# Binding a strand and loop of a DUF4176 protein

A valine in a surface loop, just beyond two phenylalanines at the end of a β-strand, lay at the centre of the site studied here. The target was the DUF4176 domain-containing protein from Criibacterium bergeronii, and its designed partner was a minibinder of 93 residues.

Target sequence: MENDKLLPIGSVVILKEAKKRVMIIGRIQKSQGEIFDYSSCLYPEGYIKSDQLILFNNSDIDKIFFVGFQDEEEVEFYKKIEEFKKNNQNG

Starting binder sequence: DENELKYTNANLYFDVEAKSKKEAEKKAKKIVKEFEKIYKKYKKKNPKMELVIFLGAIWKIGEKEYEVYVNLLVKATKKDYEKFMKDIKKVIQ

The two are predicted to dock like this:
Amino acid sequence: MENDKLLPIGSVVILKEAKKRVMIIGRIQKSQGEIFDYSSCLYPEGYIKSDQLILFNNSDIDKIFFVGFQDEEEVEFYKKIEEFKKNNQNG
Amino acid sequence: DENELKYTNANLYFDVEAKSKKEAEKKAKKIVKEFEKIYKKYKKKNPKMELVIFLGAIWKIGEKEYEVYVNLLVKATKKDYEKFMKDIKKVIQ
Repeated sequence: MENDKLLPIGSVVILKEAKKRVMIIGRIQKSQGEIFDYSSCLYPEGYIKSDQLILFNNSDIDKIFFVGFQDEEEVEFYKKIEEFKKNNQNG
Repeated sequence: DENELKYTNANLYFDVEAKSKKEAEKKAKKIVKEFEKIYKKYKKKNPKMELVIFLGAIWKIGEKEYEVYVNLLVKATKKDYEKFMKDIKKVIQ
């Protein structure tokens, strides 16, 4: 049983074959006609400029070092993410 | 207020005895499945209870010893949350 839920923003992970960790700052990010699960910046540097953002999917994650803050607001917002994924899932 | 369902976010750090990281990962996954079994028992009594589990990184912390990070997000009444977490903690120590 796989967990299909996306990580909250503020989570810190390392991607497969990567040497630097990233912090998730966005979810459901479109770039060049492709939708990615996440946008991120380098940890601990943070966001510097838009061309340094790293886009990736759940399947690209190797390890989760920290799961970001989760409360009722995050849960409610996640329902909108699920709605978006449902409406944009292959039409 | 004690009957109100609330989301509680818990970070768990626990040790597993393992000869390798691969073995530690297998043990960590078994422990997560035990958490899910406990949750199912509580879910039967309170169908509105929810659980999300993230299995995090695993680090070597000594000879044949690894530390495991697990994050839990639990929607439950205060009473059920406390009981649930007590059962969870019995699994890991």

All structures and effects on binding described here came from computation, and none was measured in the laboratory. Each design was made from the best one so far, called the reference, and compared with it. Changes always refer to the binder.

At the start, binder F54, Y69 and N71 gathered around that valine, target V67. The binder's second strand formed a backbone hydrogen bond from A57 to target I64, while Y7 on its first strand rested against E72 and V75 in a target helix.

## The loop around target V67

The first design carried F54D/Y69L/L73I. Binder F54 had lain against target L7 and V67. On the third strand, Y69 had covered target F65, F66 and V67 and hydrogen-bonded to the V67 backbone, and L73 had touched target Q70. The combination was predicted to diminish binding, so the starting design remained the reference. No reliable bound arrangement emerged, plausibly because aspartate brought charge to a nonpolar patch and leucine lacked the tyrosine's ring and hydroxyl.

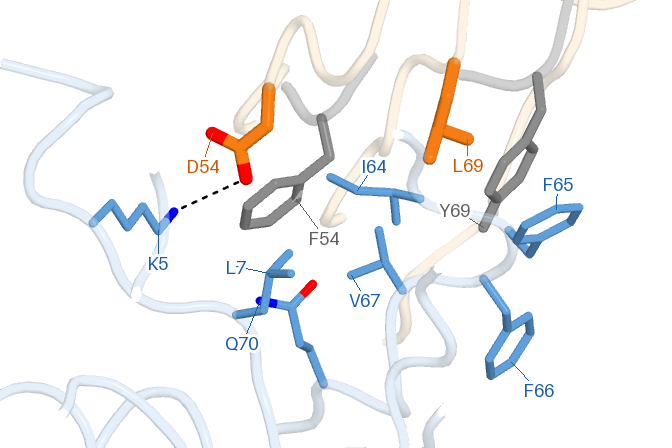
Y69L and F54D near target L7, F65, F66 and V67, with old side chains in gray, new ones in orange and target residues in blue. The close-ups each come from a single predicted structure, whose polar contacts are dashed; only those that persist from model to model count as bonds in the text.

In N9Q/V52H/A57G, the original N9 had only grazed target G68 and Q70, V52 had rested on target K5, and A57 had touched target F65 beside its bond to I64. This design was predicted to boost binding greatly and became the reference. The binder shifted, and Q9 now hydrogen-bonded to the backbone of target G68 and Q70 while lying against Q70. H52 scarcely reached target K5, and G57 kept the backbone bond but gave up the F65 contact. Binder F54 gained target L6 and P8, and Y7 gained target D71. Glutamine's extra methylene probably brought its amide within reach of the loop, and glycine may have let the strand settle, although their contributions could not be separated.

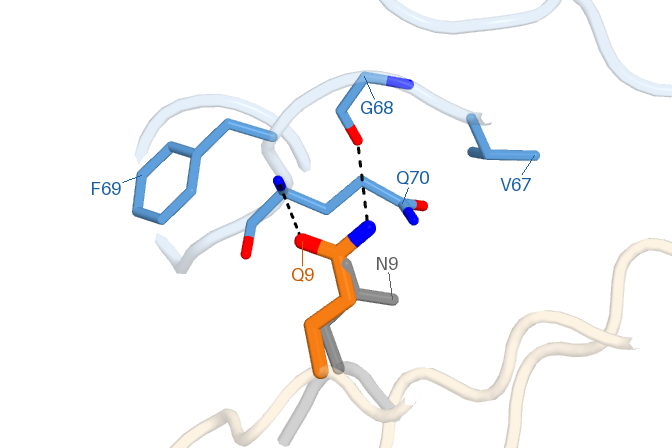
N9Q beside target V67, G68, F69 and Q70.

Q9Y/Y13L/L73V replaced that glutamine together with Y13, which had brushed target F65 from the first strand, and L73, which had leaned on target Q70. Predicted binding diminished sharply, and the changes were discarded. The binder could not be placed with confidence. A tyrosine at position 9 was probably too bulky to reproduce the amide's bonds to the loop.

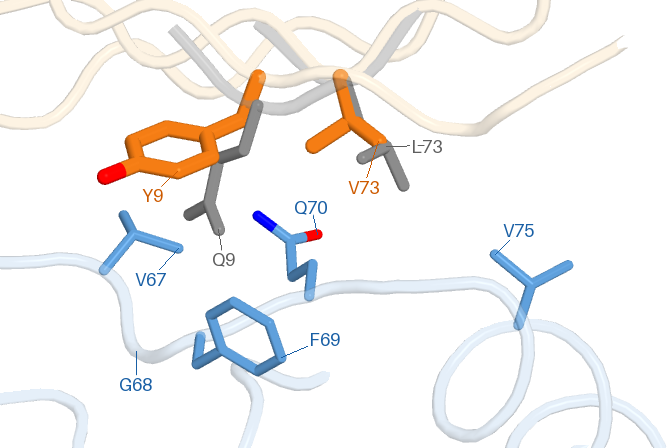
Q9Y and L73V laid onto the reference pose, near target G68, F69, Q70 and V75.

## The target helix and the neighbouring loop

Y7L/L55G altered the tyrosine lying across target D71, E72 and V75, and a second-strand leucine in marginal contact with target I64. The pair was predicted to diminish binding severely and was not kept. No dependable complex was obtained. Leucine may have covered the start of the helix less well than a flat ring, and another glycine near G57 may have loosened the binder's strand.

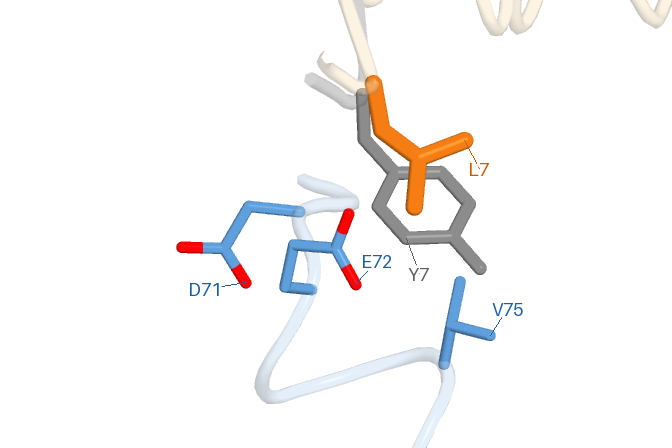
Y7L facing target D71, E72 and V75.

Phenylalanine was introduced throughout Y7F/Y13F/L73F, where Y7 had met the target helix, Y13 had skimmed target F65 and L73 had touched target Q70. Modelled binding was greatly diminished, leaving the reference unchanged. With the binder's position uncertain, no contacts explained the result. Either the loss of the tyrosine hydroxyls or the added bulk at position 73 could have been responsible.

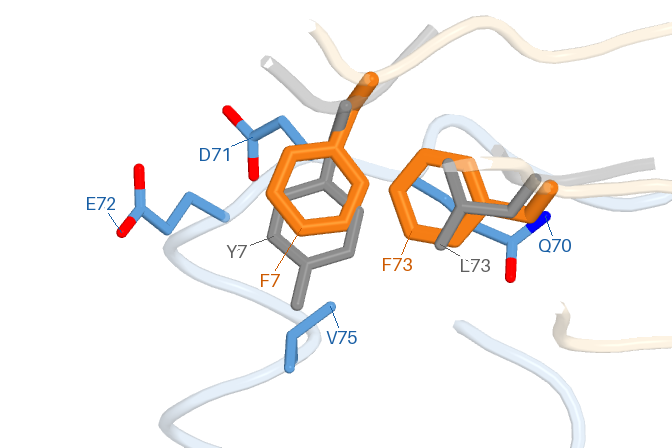
Y7F and L73F near target Q70, D71, E72 and V75.

Y7F/F54S/Y69V combined the same change at the helix with two central ones. Binder F54 had spanned target K5 to P8 as well as V67, and Y69 had stretched along target I64 to V67. The design was predicted to diminish binding markedly and was dropped. It had no well-defined binding mode, presumably because serine and valine left much of the space beneath the former rings unfilled.

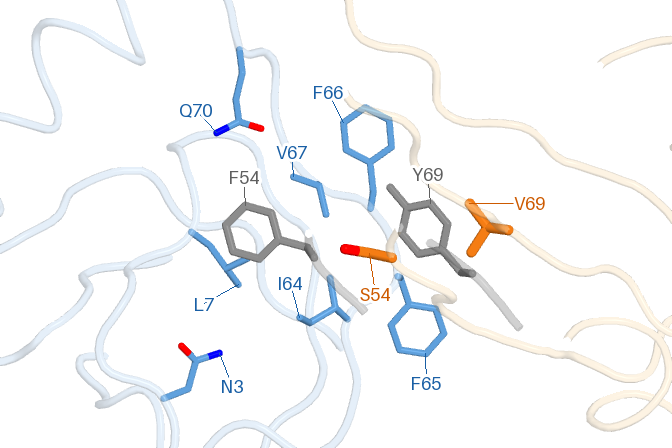
F54S and Y69V among target L7, I64, F65, F66 and V67.

Y7V/Q9L/H52A placed aliphatic side chains where Y7 had met the target helix, Q9 had bonded to the target loop and H52 had brushed target K5. Computed binding diminished steeply, and the reference stood. No trustworthy placement was found. Leucine approaches glutamine in size, but its side chain cannot form hydrogen bonds, which may have left the loop's backbone groups without partners.

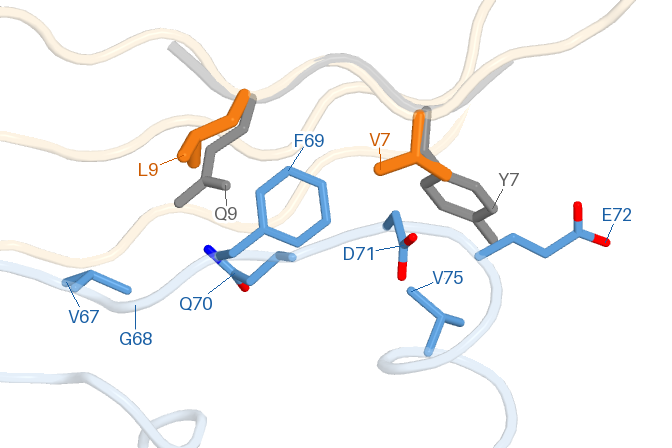
Q9L and Y7V superimposed on the reference pose, beside target G68, Q70, E72 and V75.

## The central nonpolar patch and its margins

Q9N/F54Y/G57P shortened the amide bonded to target G68 and Q70, added a hydroxyl to the ring against target L7 and V67, and replaced the glycine paired with target I64. These changes were predicted to diminish binding strongly and were set aside. The bound geometry was unresolved. Proline was a likely contributor, since it lacks a backbone NH and fits poorly into paired strands, but the other changes could also have mattered.

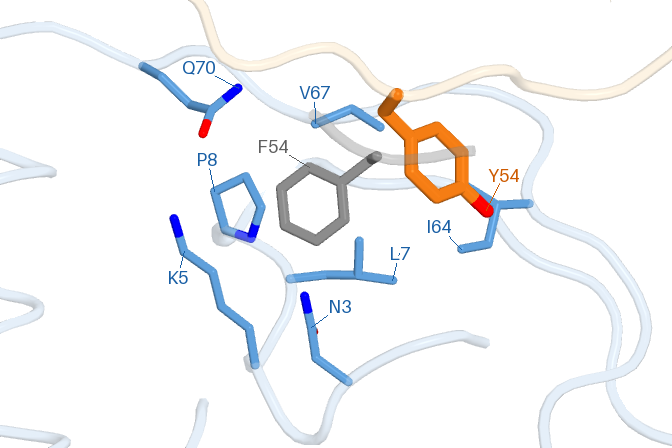
F54Y surrounded by target K5, L7, P8 and V67.

Y69W/N71F enlarged neighbouring side chains on the third strand. Both had touched target V67, with Y69 hydrogen-bonding to its backbone and N71 to target Q70. Predicted binding was much diminished, and neither change was retained. The binder found no convincing position, perhaps because the larger rings crowded the valine while removing the hydroxyl and amide that had made those bonds.

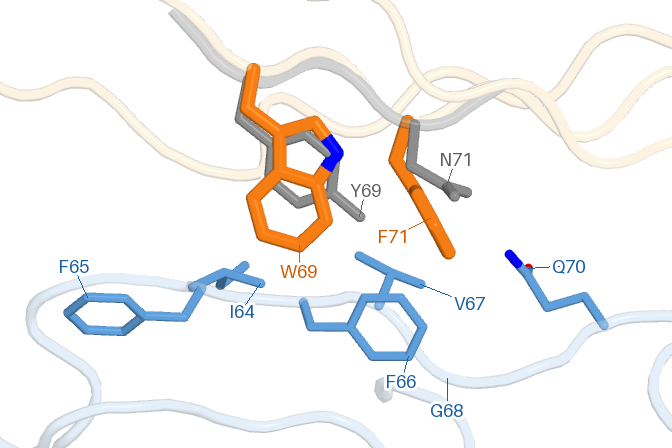
Y69W and N71F laid onto the reference pose, against target F65, F66, V67 and Q70.

In Y7H/Q9Y/L73H, the outgoing Y7 had covered target D71, E72 and V75, while Q9 and L73 had both contacted target Q70. The set was predicted to diminish binding substantially and was rejected. No reliable interface could be described. As before, tyrosine may have fitted poorly at position 9, and the histidines offered more polar surfaces than the residues they replaced.

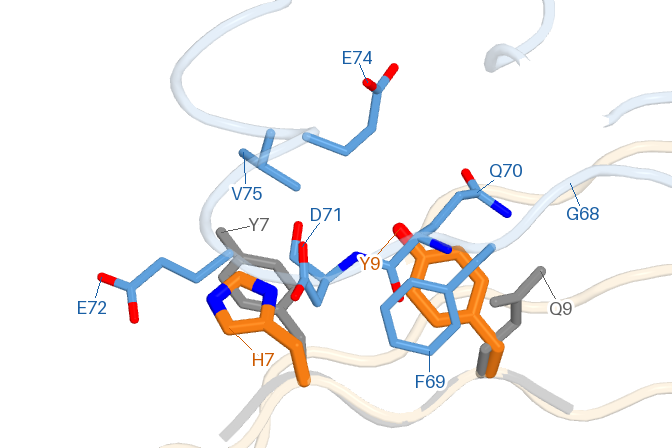
Q9Y and Y7H overlaid on the reference pose, near target G68, Q70, E72 and V75.

F54N/L55F changed adjacent second-strand residues, of which F54 had bridged target K5 to P8 and V67, and L55 had hardly reached target I64. Binding was predicted to diminish, so the reference was kept. N54 retained only target V67, and F55 remained marginal to I64. The backbone bond to target I64 moved from binder G57 to G56, and new hydrogen bonds joined Y7 to target E72 and Y13 to the backbone of target F65. These gains apparently did not offset the lost packing against the target's N-terminal loop.

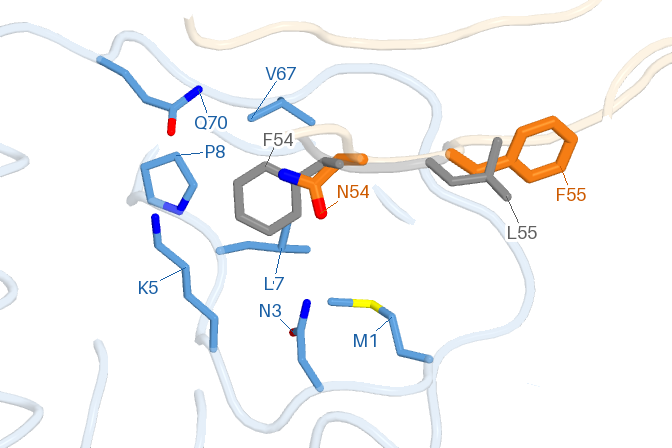
F54N and L55F near target K5, L7, P8 and V67.

## The target lysines and the polar contacts

L5E/K21D introduced acidic residues away from the centre. Binder L5, in a loop, had made no lasting contact, whereas K21, in the binder's first helix, had held its positive charge close to target K63. The pair was predicted to boost binding, and this design became the reference. Neither new residue touched the target steadily, but H52 gained a hydrogen bond to target K5, and binder I58 gained a backbone hydrogen bond to target K63. Relief of repulsion between the lysines was the likeliest explanation, although K21D was never tested without L5E.

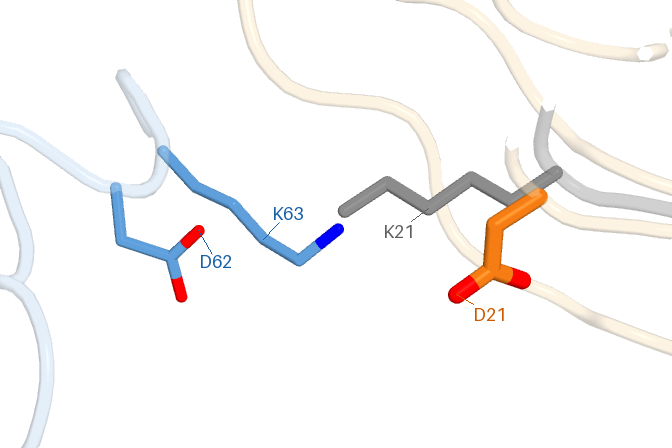
K21D opposite target D62 and K63.

Q9N/H52E/V74I followed. Q9 had bonded to the backbone of target G68 and Q70 and lain against F69 and Q70, H52 had bonded to target K5, and binder V74 had made no persistent contact. Modelled binding diminished greatly, and the changes were not carried forward. N9 held on to target Q70 but lost G68 and F69, E52 only grazed target K5, and F54 lost target P8. The shorter amide seemed unable to span the loop, and an opposite charge near the lysine did not secure a salt bridge.

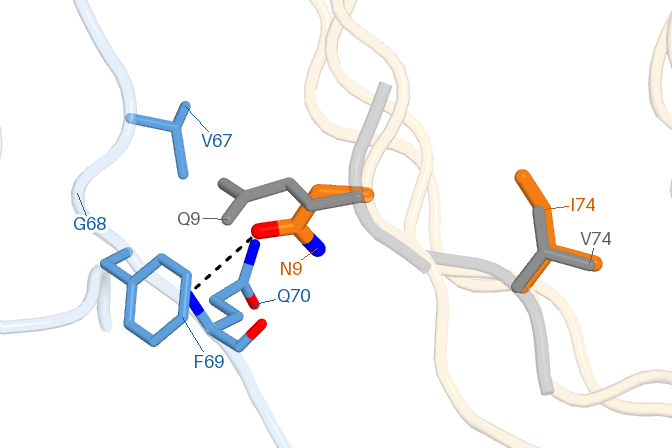
Q9N and V74I with target V67, G68, F69 and Q70.

Q9N/G57Q paired the same shortening at the loop with a side chain at the glycine bonded to target I64. It was predicted to diminish binding sharply and was discarded. N9 made only glancing contact with target G68 to Q70. Q57 kept the backbone bond and lay against target K63 and F65, but binder I58 and W59 lost their contacts with K63, and Y69 lost target I64. The new glutamine may have displaced its neighbours, compounding the weaker hold on the loop.

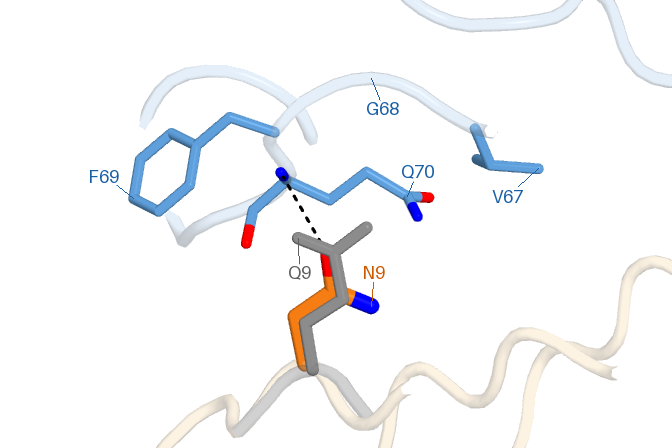
Q9N alongside the target loop from V67 to Q70.

## The helix and strand flanks

Y7D/E36S replaced the ring on target E72 and V75 and a glutamate in the binder's first helix that had no steady partner. Predicted binding was strongly diminished, and the reference remained. D7 still touched both target residues but placed its negative charge beside E72. Q9 exchanged its bonds to the loop backbone for another to target Q70, and H52 touched target K5 without hydrogen-bonding to it. Repulsion at the helix probably disturbed the wider interface.

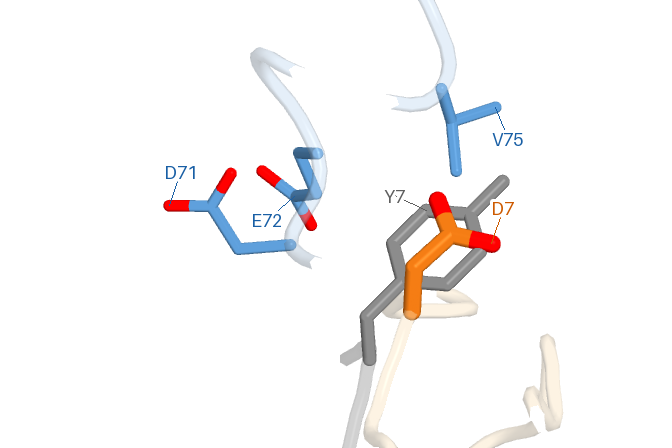
Y7D beside target D71, E72 and V75.

Y7F/N71Q removed the hydroxyl from the ring on target E72 and V75 and lengthened the amide that had touched target V67 and bonded to Q70. Though chemically conservative, the pair was predicted to diminish binding severely and was not adopted. No secure placement resulted. Every design containing Y7F had fared poorly, but always with other changes, so a misplaced amide at position 71 was as plausible a cause as the missing hydroxyl.

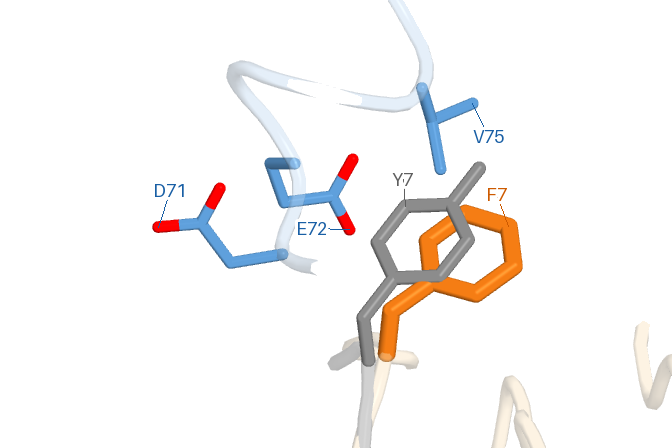
Y7F against target D71, E72 and V75.

In N11Y/W59I/L73H, binder N11 had lightly touched target F66, W59 had covered target K63 and F65, and L73 had rested on target Q70. The design was predicted to diminish binding greatly, and the reference was retained. The binder's orientation was uncertain. Isoleucine may have failed to replace the broad indole surface, although crowding at position 11 or polarity at position 73 could also have contributed.

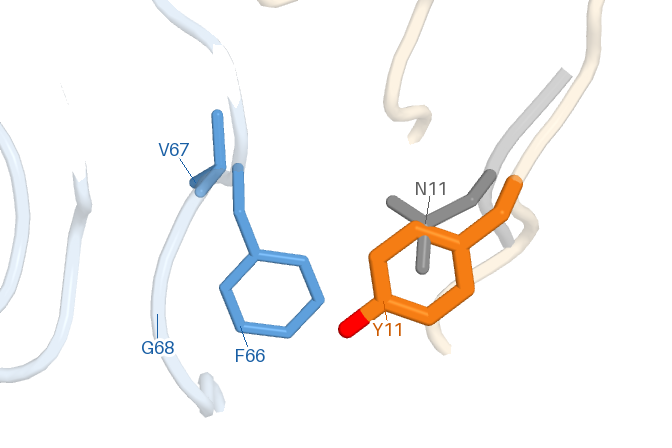
N11Y laid onto the reference pose, beside target F66, V67 and G68.

## The interface as a whole

The best design carried L5E/N9Q/K21D/V52H/A57G. Together these changes were predicted to boost binding greatly over the start, and the interface was modelled with confidence.

Final binder sequence: DENEEKYTQANLYFDVEAKSDKEAEKKAKKIVKEFEKIYKKYKKKNPKMELHIFLGGIWKIGEKEYEVYVNLLVKATKKDYEKFMKDIKKVIQ

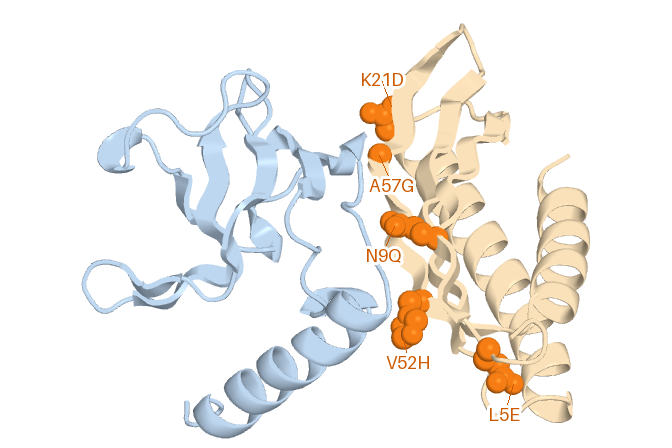
The whole final complex, with the target in pale blue, the binder in pale orange and side chains that differ from the start as orange spheres.

The predictions favoured a binder with an aromatic centre, in which F54 bridged target V67 and the N-terminal loop, and Y69 lay along target I64 to V67 and bonded to the V67 backbone. They also favoured rings on the flanks, with Y7 on target E72 and V75 and W59 on target K63 and F65. Around target Q70, the preferred combination was a glutamine at position 9, long enough to reach the loop backbone, an asparagine at 71 and a leucine at 73. Glycine at 57 accommodated backbone pairing with target I64, and histidine at 52 supplied a hydrogen bond to target K5.

Designs fared worse when they shrank or enlarged the central rings, replaced the glutamine at 9, or put proline or glutamine at 57. The predictions also argued against like charges across the interface, whether a lysine at 21 near target K63 or an aspartate at 7 near target E72. Because every design combined changes, these preferences for individual positions remained inferences.